Researcher: The target is the EIIA component of an ascorbate-specific phosphotransferase system from Lactobacillaceae. The site spans helices, loops and strand residues, mixing hydrophobic and polar side chains.

The target sequence is: MAGKVITLSPKAIQFKVPVQNWQEALYVTSKPLLNMGIIKKSYIDRMIASVNQYGPYIVIAPGIALGHARPGNDIRHTAIALATLDPAINFGNKINDPVDIVIILAASNNNDHLELLQKLVKFLNNSQNLAYLKSSSSDSDADCISRLINEGENYESI

The starting 70-residue minibinder is: SNETKMYALLLIPVLMDDLAEIDDEDLMNEGIKIIEKLEKAIKKNEDDEETEKVIKKAEKFIKKLEKKLQ

Predicted structure:
């Protein structure tokens, strides 16, 4: 814990979550942050409004949605939540649907926002990280994924 | 690289959200030009060095907008 701020708590990681639609996917994935008091419900509403306004731009790669909105007063401090979905569901992105990985990014300022985007992009563009994430189901997997994302590291099976 | 392109793509909605709050024609025009450069870099498969230049410009501008919006 050498003075690093934990941005993804293992308690904000959920595996193989069943949801009916993309709005529920964003809500259920965000729920740990809402319950911890890190975000207000209005942040979730703003993310949904952005998708309604701009389309499913948040589906950034095959199977992966990154829910986010502009930093605002409905975010107490910077944090991430993550869920894998089973079954995968459609967001309406013709190229990248269906989605089975949902990440919520809540940043309290633009510097944190950009830093988190860089960390997530690095993690998500490593195929071993994705394979590990998709196979994960345990509390120890949640601890490992939390550490990998917080530290900017890659999964390496031994 | 896919990593660089994905990051560039994600900066576009960040810029669009900030620009929606701005009522300054010069800042709006500057932001639109940066978005166009990001889109061009993504489409043309420009090398990472050129894409990174546009990314750094976008990051500086996003931080500039945050100060304005405070």
């Amino acid at each position: 814990m050498a003075g690093k701020v934990i941005t993804l708590s293992p308690k904000a990681i959920q595996f193989k979550v069943p949801v009916q639609n993309w709005q529920e996917a964003l809500y259920v994935t965000s729920k740990p942050l809402l319950n911890m008091g890190i975000i207000k419900k209005s942040y979730i509403d703003r993310m949904i409004a952005s998708v309604n306004q701009y389309g499913p731009y948040i589906v950034i790669a095959p199977g992966i949605a990154l829910g986010h909105a502009r930093p605002g007063n409905d975010i107490r401090h910077t944090a991430i939540a993550l869920a894998t979905l089973d079954p995968a569901i459609n967001f309406g992105n013709k190229i990248n649907d269906p989605v089975d990985i949902v990440i919520i990014l809540a940043a309290s300022n633009n510097n944190d926002h950009l830093e988190l985007l860089q960390k997530l992009v690095k993690f998500l563009n490593n195929s071993q990280n994705l394979a590990y994430l998709k196979s994960s189901s345990s509390d120890s997997d949640a601890d490992c994924i939390s550490r990998l994302i917080n530290e900017g590291e890659n999964y390496e099976s031994i | 690289s896919n990593e660089t392109k994905m990051y560039a793509l994600l900066l576009i909605p960040v810029l669009m959200d900030d620009l929606a709050e701005i009522d300054d024609e010069d800042l709006m025009n500057e932001g639109i030009k940066i978005i166009e450069k990001l889109e061009k870099a993504i489409k043309k498969n420009e090398d990472d060095e050129e894409t990174e230049k546009v990314i750094k410009k976008a990051e500086k501008f996003i931080k500039k907008l945050e100060k304005k919006l405070q």

Modeller: Every verdict on binding here comes from a prediction of the interface, so structures and outcomes alike are computed, not measured.

Researcher: The first binder variant is V14F with E39Q. V14 grazes target H113 and L117, while E39 has no steady contact. Does the modelled complex tighten or loosen?

Modeller: It loosens, so the starting design remains the running best. No reliable pose emerges to explain why.

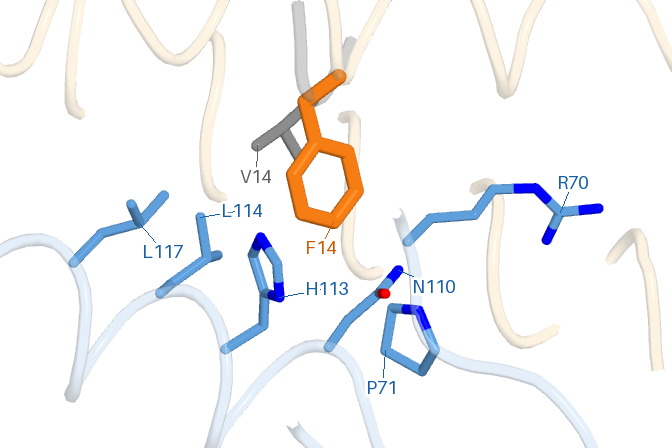
V14F near target H113 and L117, with the old side chain gray, the new one orange and target residues blue. Each close-up shows one of several predicted models, with close polar atoms joined by dashes; only those that persist from model to model count as bonds in the text.

Researcher: Binder E3 rests on target V121, K122 and N125, while binder E59 touches target L114 and hydrogen-bonds to Q118. Would E3D with E59D bind more weakly or more strongly?

Modeller: Probably neither; the predictions are roughly equal, and neither substitution stays. D3 touches target V121 and hydrogen-bonds to N125, and D59 keeps target L114. Shorter acids seem tolerated.

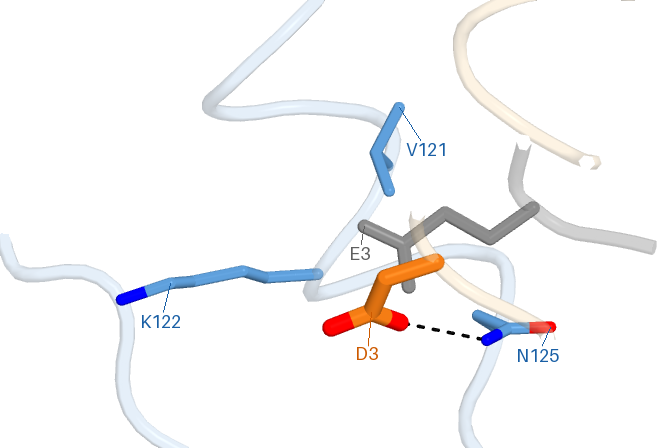
E3D beside target V121, K122 and N125.

Researcher: Binder M6 touches target V121 and N125, and binder E66 hydrogen-bonds to the target N110 backbone. Is predicted binding lower or higher after M6L with E66M?

Modeller: Lower, so both are dropped. L6 touches target V121 and L124, and M66 meets target N110 without the hydrogen bond. That loss or leucine's branched shape could be responsible.

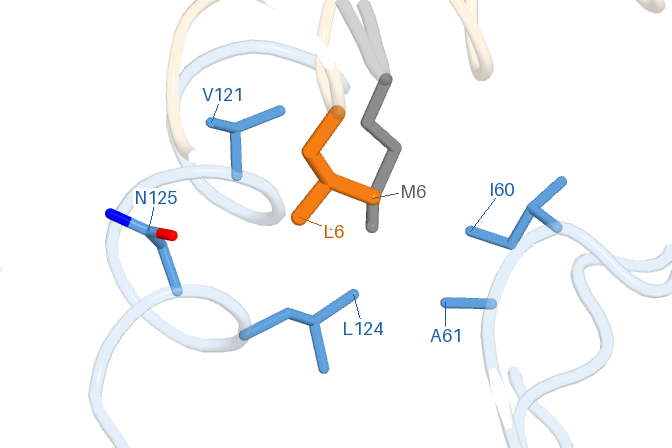
M6L beside target V121, L124 and N125.

Researcher: P13, in the binder's first helix, touches target Y57, and E39, in its second, has no steady partner. Is the predicted effect of P13M with E39Q on affinity positive, negative or null?

Modeller: Positive, making this the running best. M13 reaches target Y57, L66 and H68, while Q39 has no steady contact. Methionine plausibly fills more space and suits a helix better than proline, though the substitutions aren't separated.

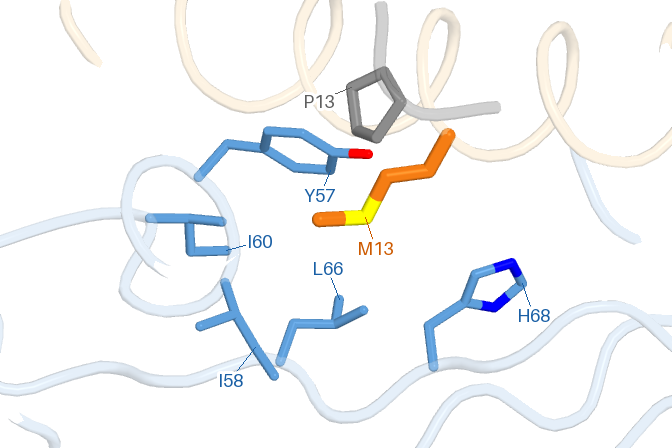
P13M beside target Y57, L66 and H68.

Researcher: Binder L9 lies against target I60, and binder L69 against target N109. Does L9M with L69R tighten or loosen the modelled complex?

Modeller: It loosens it, so both leucines stay. M9 only brushes target I60, and R69 finds no steady partner, suggesting that useful packing is lost.

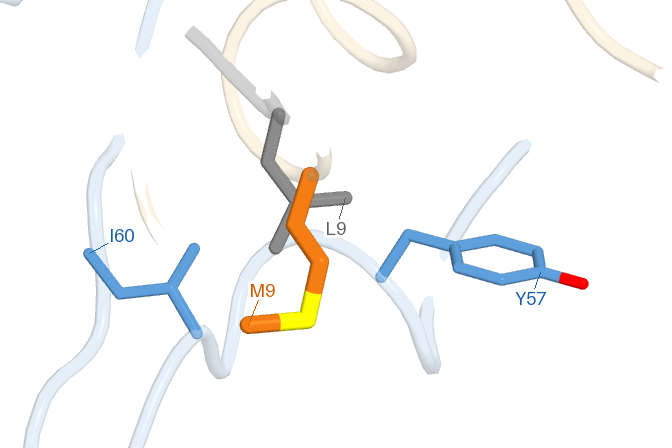
L9M near target Y57 and I60.

Researcher: Binder M16 now has no steady contact, and L69 still touches target N109. Would M16Y with L69H bind more weakly or more strongly?

Modeller: Far more weakly, the prediction says, and the pair is discarded. Without a dependable pose, the cause is unclear.

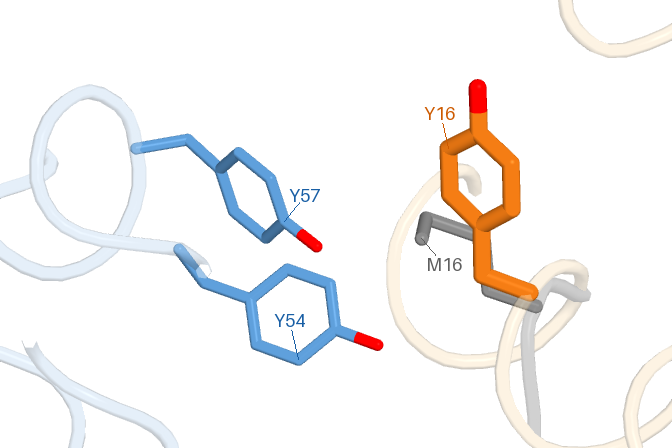
M16Y laid onto the earlier design's pose, near target Y54 and Y57.

Researcher: Binder L10 sits against target L66, L117 and V121. Binder E66 touches target N109 and hydrogen-bonds to the N111 backbone. Is computed binding lower or higher after L10F with E66D?

Modeller: Lower, so neither is kept. F10 spreads across target L66, L105, H113, L114 and L117, while D66 touches target N110 but loses the backbone bond. The ring may fit awkwardly despite its reach, or the lost bond may matter.

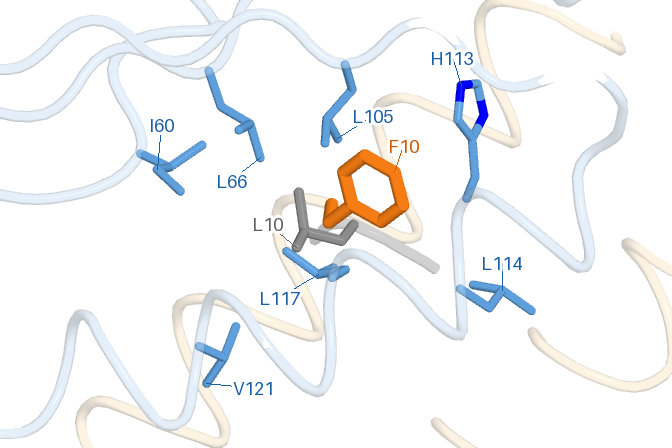
L10F among target L66, L105, H113 and L117.

Researcher: Binder M13 touches target Y57, L66 and H68, while M16 lacks a steady partner. Is the modelled effect of M13I with M16Y on affinity positive, negative or null?

Modeller: Negative, and both methionines stay. In a different pose, I13 meets target I60, L66, H68 and L117. Y16 contacts target Y57, I58 and H68 and hydrogen-bonds to the S50 and V51 backbones. These contacts apparently don't compensate for the rearrangement.

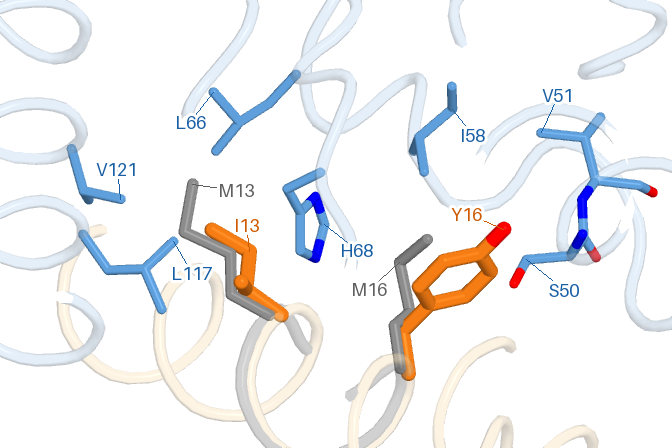
M13I and M16Y near target S50, V51 and H68, with the old binder laid onto the new pose.

Researcher: Binder Y7 touches target Q118 and V121, and M13 still meets target Y57, L66 and H68. Does Y7H with M13R tighten or loosen the predicted complex?

Modeller: It loosens it greatly, leaving no trustworthy pose, and the running best stands. Burying arginine's charge could be costly, but histidine may contribute too.

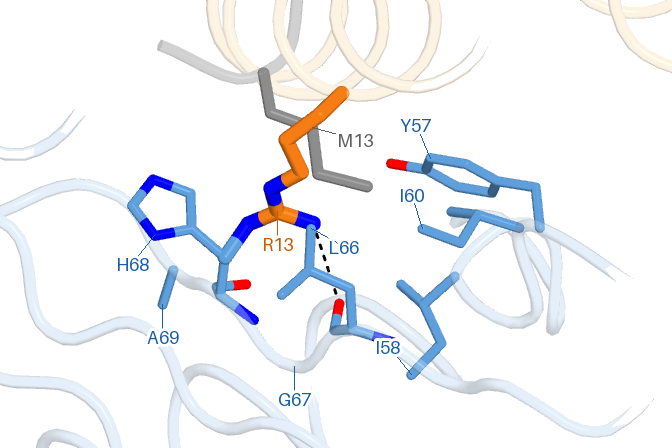
M13R near target Y57, L66 and H68.

Researcher: Binder A8 has no steady contact, unlike Y7 on target Q118 and V121. Would Y7F with A8L bind more weakly or more strongly?

Modeller: Far more strongly in the prediction, and this becomes the running best. The pose shifts, F7 adds target L117, and binder L10 regains target I60. L8 has no steady contact. Shedding the hydroxyl may suit this hydrophobic patch, or leucine may resettle the binder's helices; neither can take sole credit.

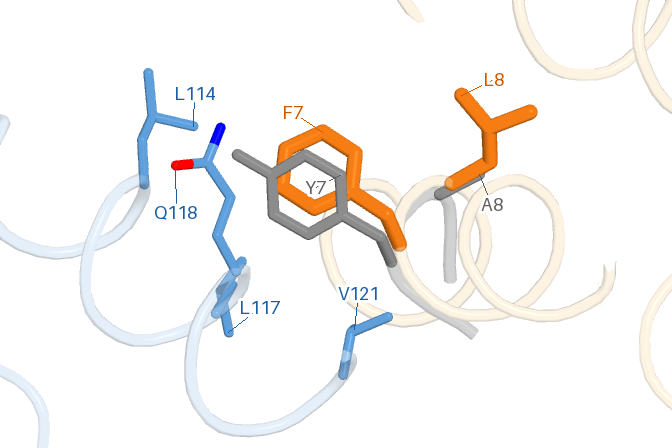
Y7F and A8L with target L117, Q118 and V121.

Researcher: Binder D18 forms a salt bridge with target R70, and I35, in the binder's second helix, rests on target Y57. Is expected binding lower or higher after D18N with I35P?

Modeller: Lower, so both are rejected. N18 only grazes target P71 and N109, P35 has no steady contact, and binder I32 and Q39 lose contacts too. Removing the charge breaks the bridge, and proline probably disturbs the helix.

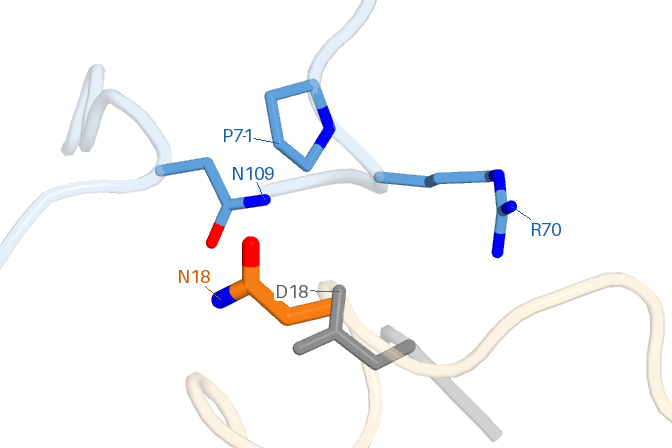
D18N near target R70, P71 and N109.

Researcher: Binder F7 covers target L117, Q118 and V121, and binder M28 touches target Y54. Is the predicted effect of F7Q with M28Q on affinity positive, negative or null?

Modeller: Essentially null, so the running best holds. Q7 loses the ring's contacts, while Q28 keeps target Y54. The pose shifts, and new contacts, including binder L9 on target V121, may compensate.

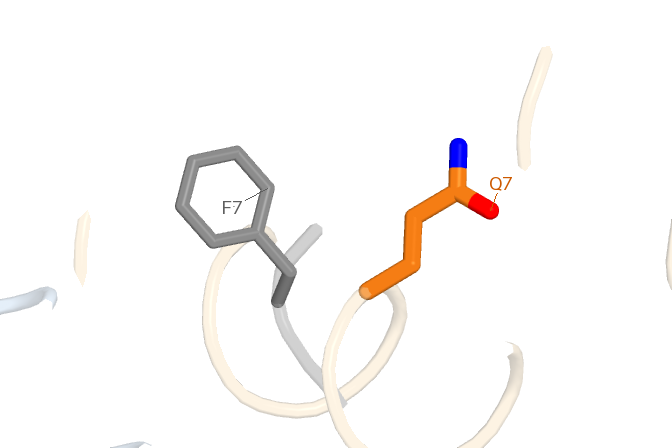
F7Q, with the old binder laid onto the new pose and no target residue close enough to draw.

Researcher: Binder E3 touches target V121 and N125. Binder D17 hydrogen-bonds to target H68 and touches A69 and R70. Does E3S with D17V tighten or loosen the modelled complex?

Modeller: Neither, and the pair isn't adopted. S3 just skims the same partners, while V17 lies against target H68, A69 and R70. Packing may offset the missing hydrogen bond.

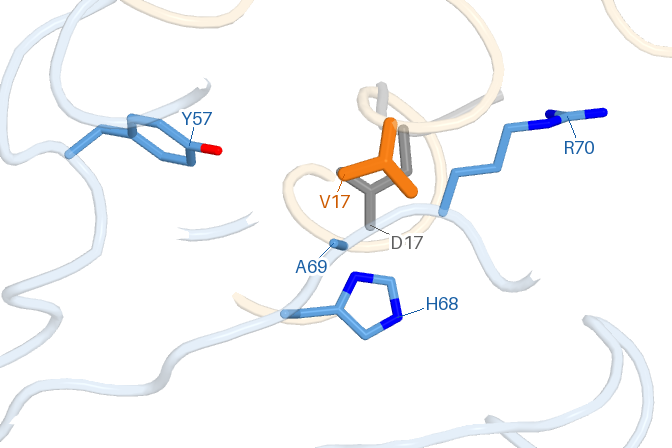
D17V beside target H68, A69 and R70.

Researcher: Binder L10 contacts target I60, L66 and L117, and M13 contacts target Y57, I58, I60 and H68. Would L10M with M13Q bind more weakly or more strongly?

Modeller: Much more weakly, as modelled, so neither stays. The pose shifts, both new side chains make only glancing contact, and binder E3 loses its partners. Polar glutamine probably suits this largely hydrophobic patch poorly, though losing leucine's shape may also matter.

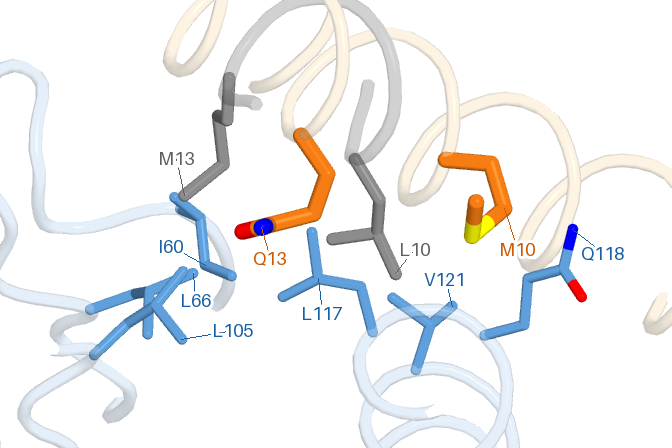
M13Q and L10M near target I60, L66 and L117, with the old binder laid onto the new pose.

Researcher: Binder L10 still meets target I60, L66 and L117, while L11 brushes target L114 and L117. Is predicted binding lower or higher after L10V with L11F?

Modeller: Essentially the same, and the leucines remain. V10 keeps target L66 and L117, and F11 settles on target L114. The larger neighbour may make up for valine's shorter reach.

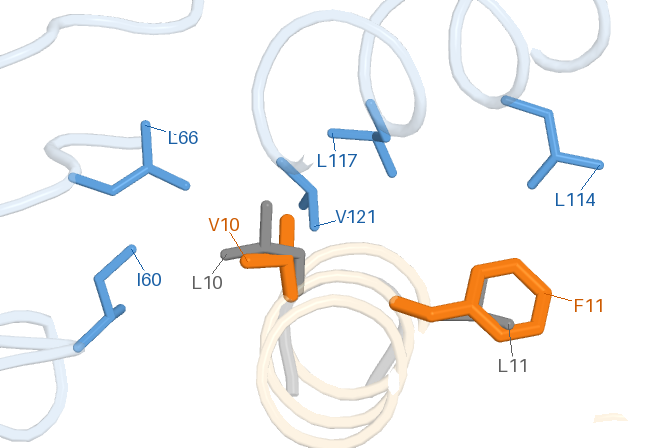
L10V and L11F beside target L66, L114 and L117.

Researcher: Binder E3 again touches target V121 and N125, and D17 hydrogen-bonds to target H68. Is the computed effect of E3Q with D17E on affinity positive, negative or null?

Modeller: About null, so neither carries forward. Q3 keeps both partners, while E17 hydrogen-bonds to target S50 and Y57 and touches H68 and A69. It looks like an even exchange of polar contacts.

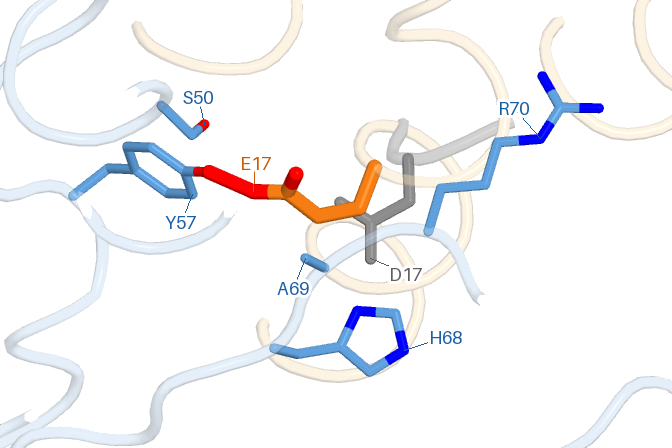
D17E beside target S50, Y57 and H68.

Researcher: Binder V14 now rests on target H113, and L19 has no steady contact. Does V14F with L19I tighten or loosen the modelled complex?

Modeller: It tightens it, and both join the running best. F14 reaches target H68, L105, A107, H113 and L117, while I19 has no steady partner. The ring is the likelier contributor, though it isn't isolated. V14F also appears in the weaker-predicted first variant, so its value may depend on the surrounding substitutions and pose.

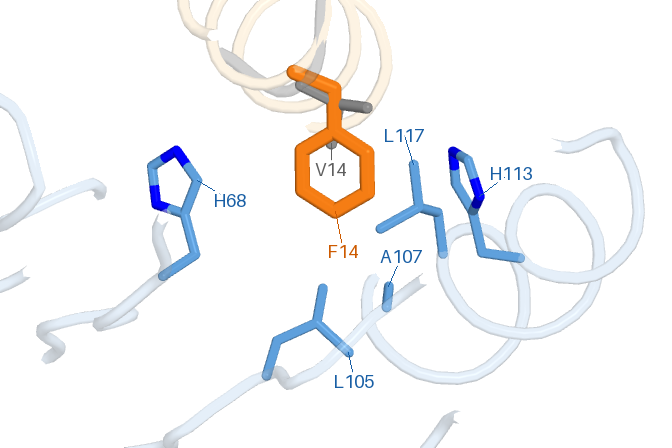
V14F among target H68, L105, A107, H113 and L117.

Researcher: Which design is best overall?

Modeller: That one, carrying Y7F, A8L, P13M, V14F, L19I and E39Q. Its interface is confidently modelled, and its predicted binding is far better than the starting design's.

Its sequence is: SNETKMFLLLLIMFLMDDIAEIDDEDLMNEGIKIIEKLQKAIKKNEDDEETEKVIKKAEKFIKKLEKKLQ

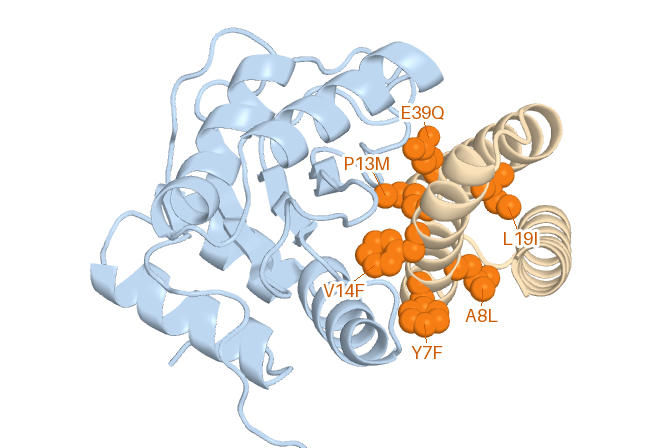
The final complex, with the target pale blue, the binder pale orange and side chains that differ from the start as orange spheres.

Researcher: What does this target want from a binder?

Modeller: The predictions favor a hydrophobic face on the first helix. Binder M6, F7, L9 and L10 together cover target I60, L117 and V121. An unbranched methionine at binder position 13 reaches target Y57 and H68, and, in this setting, an aromatic ring at 14 reaches target L105 and H113. Alongside, the binder's acidic D18 pairs with target R70. On the second helix, binder I32 and I35 cover target Y57, and binder Q39 hydrogen-bonds to that loop's backbone.

Binder positions 3 and 17 tolerate several side chains, and even F7 appears replaceable when the pose adjusts. Although the substitutions come in pairs, the predictions argue against charged or polar residues at 13, proline in the contacting helices, and assuming that extra contacts mean a better fit.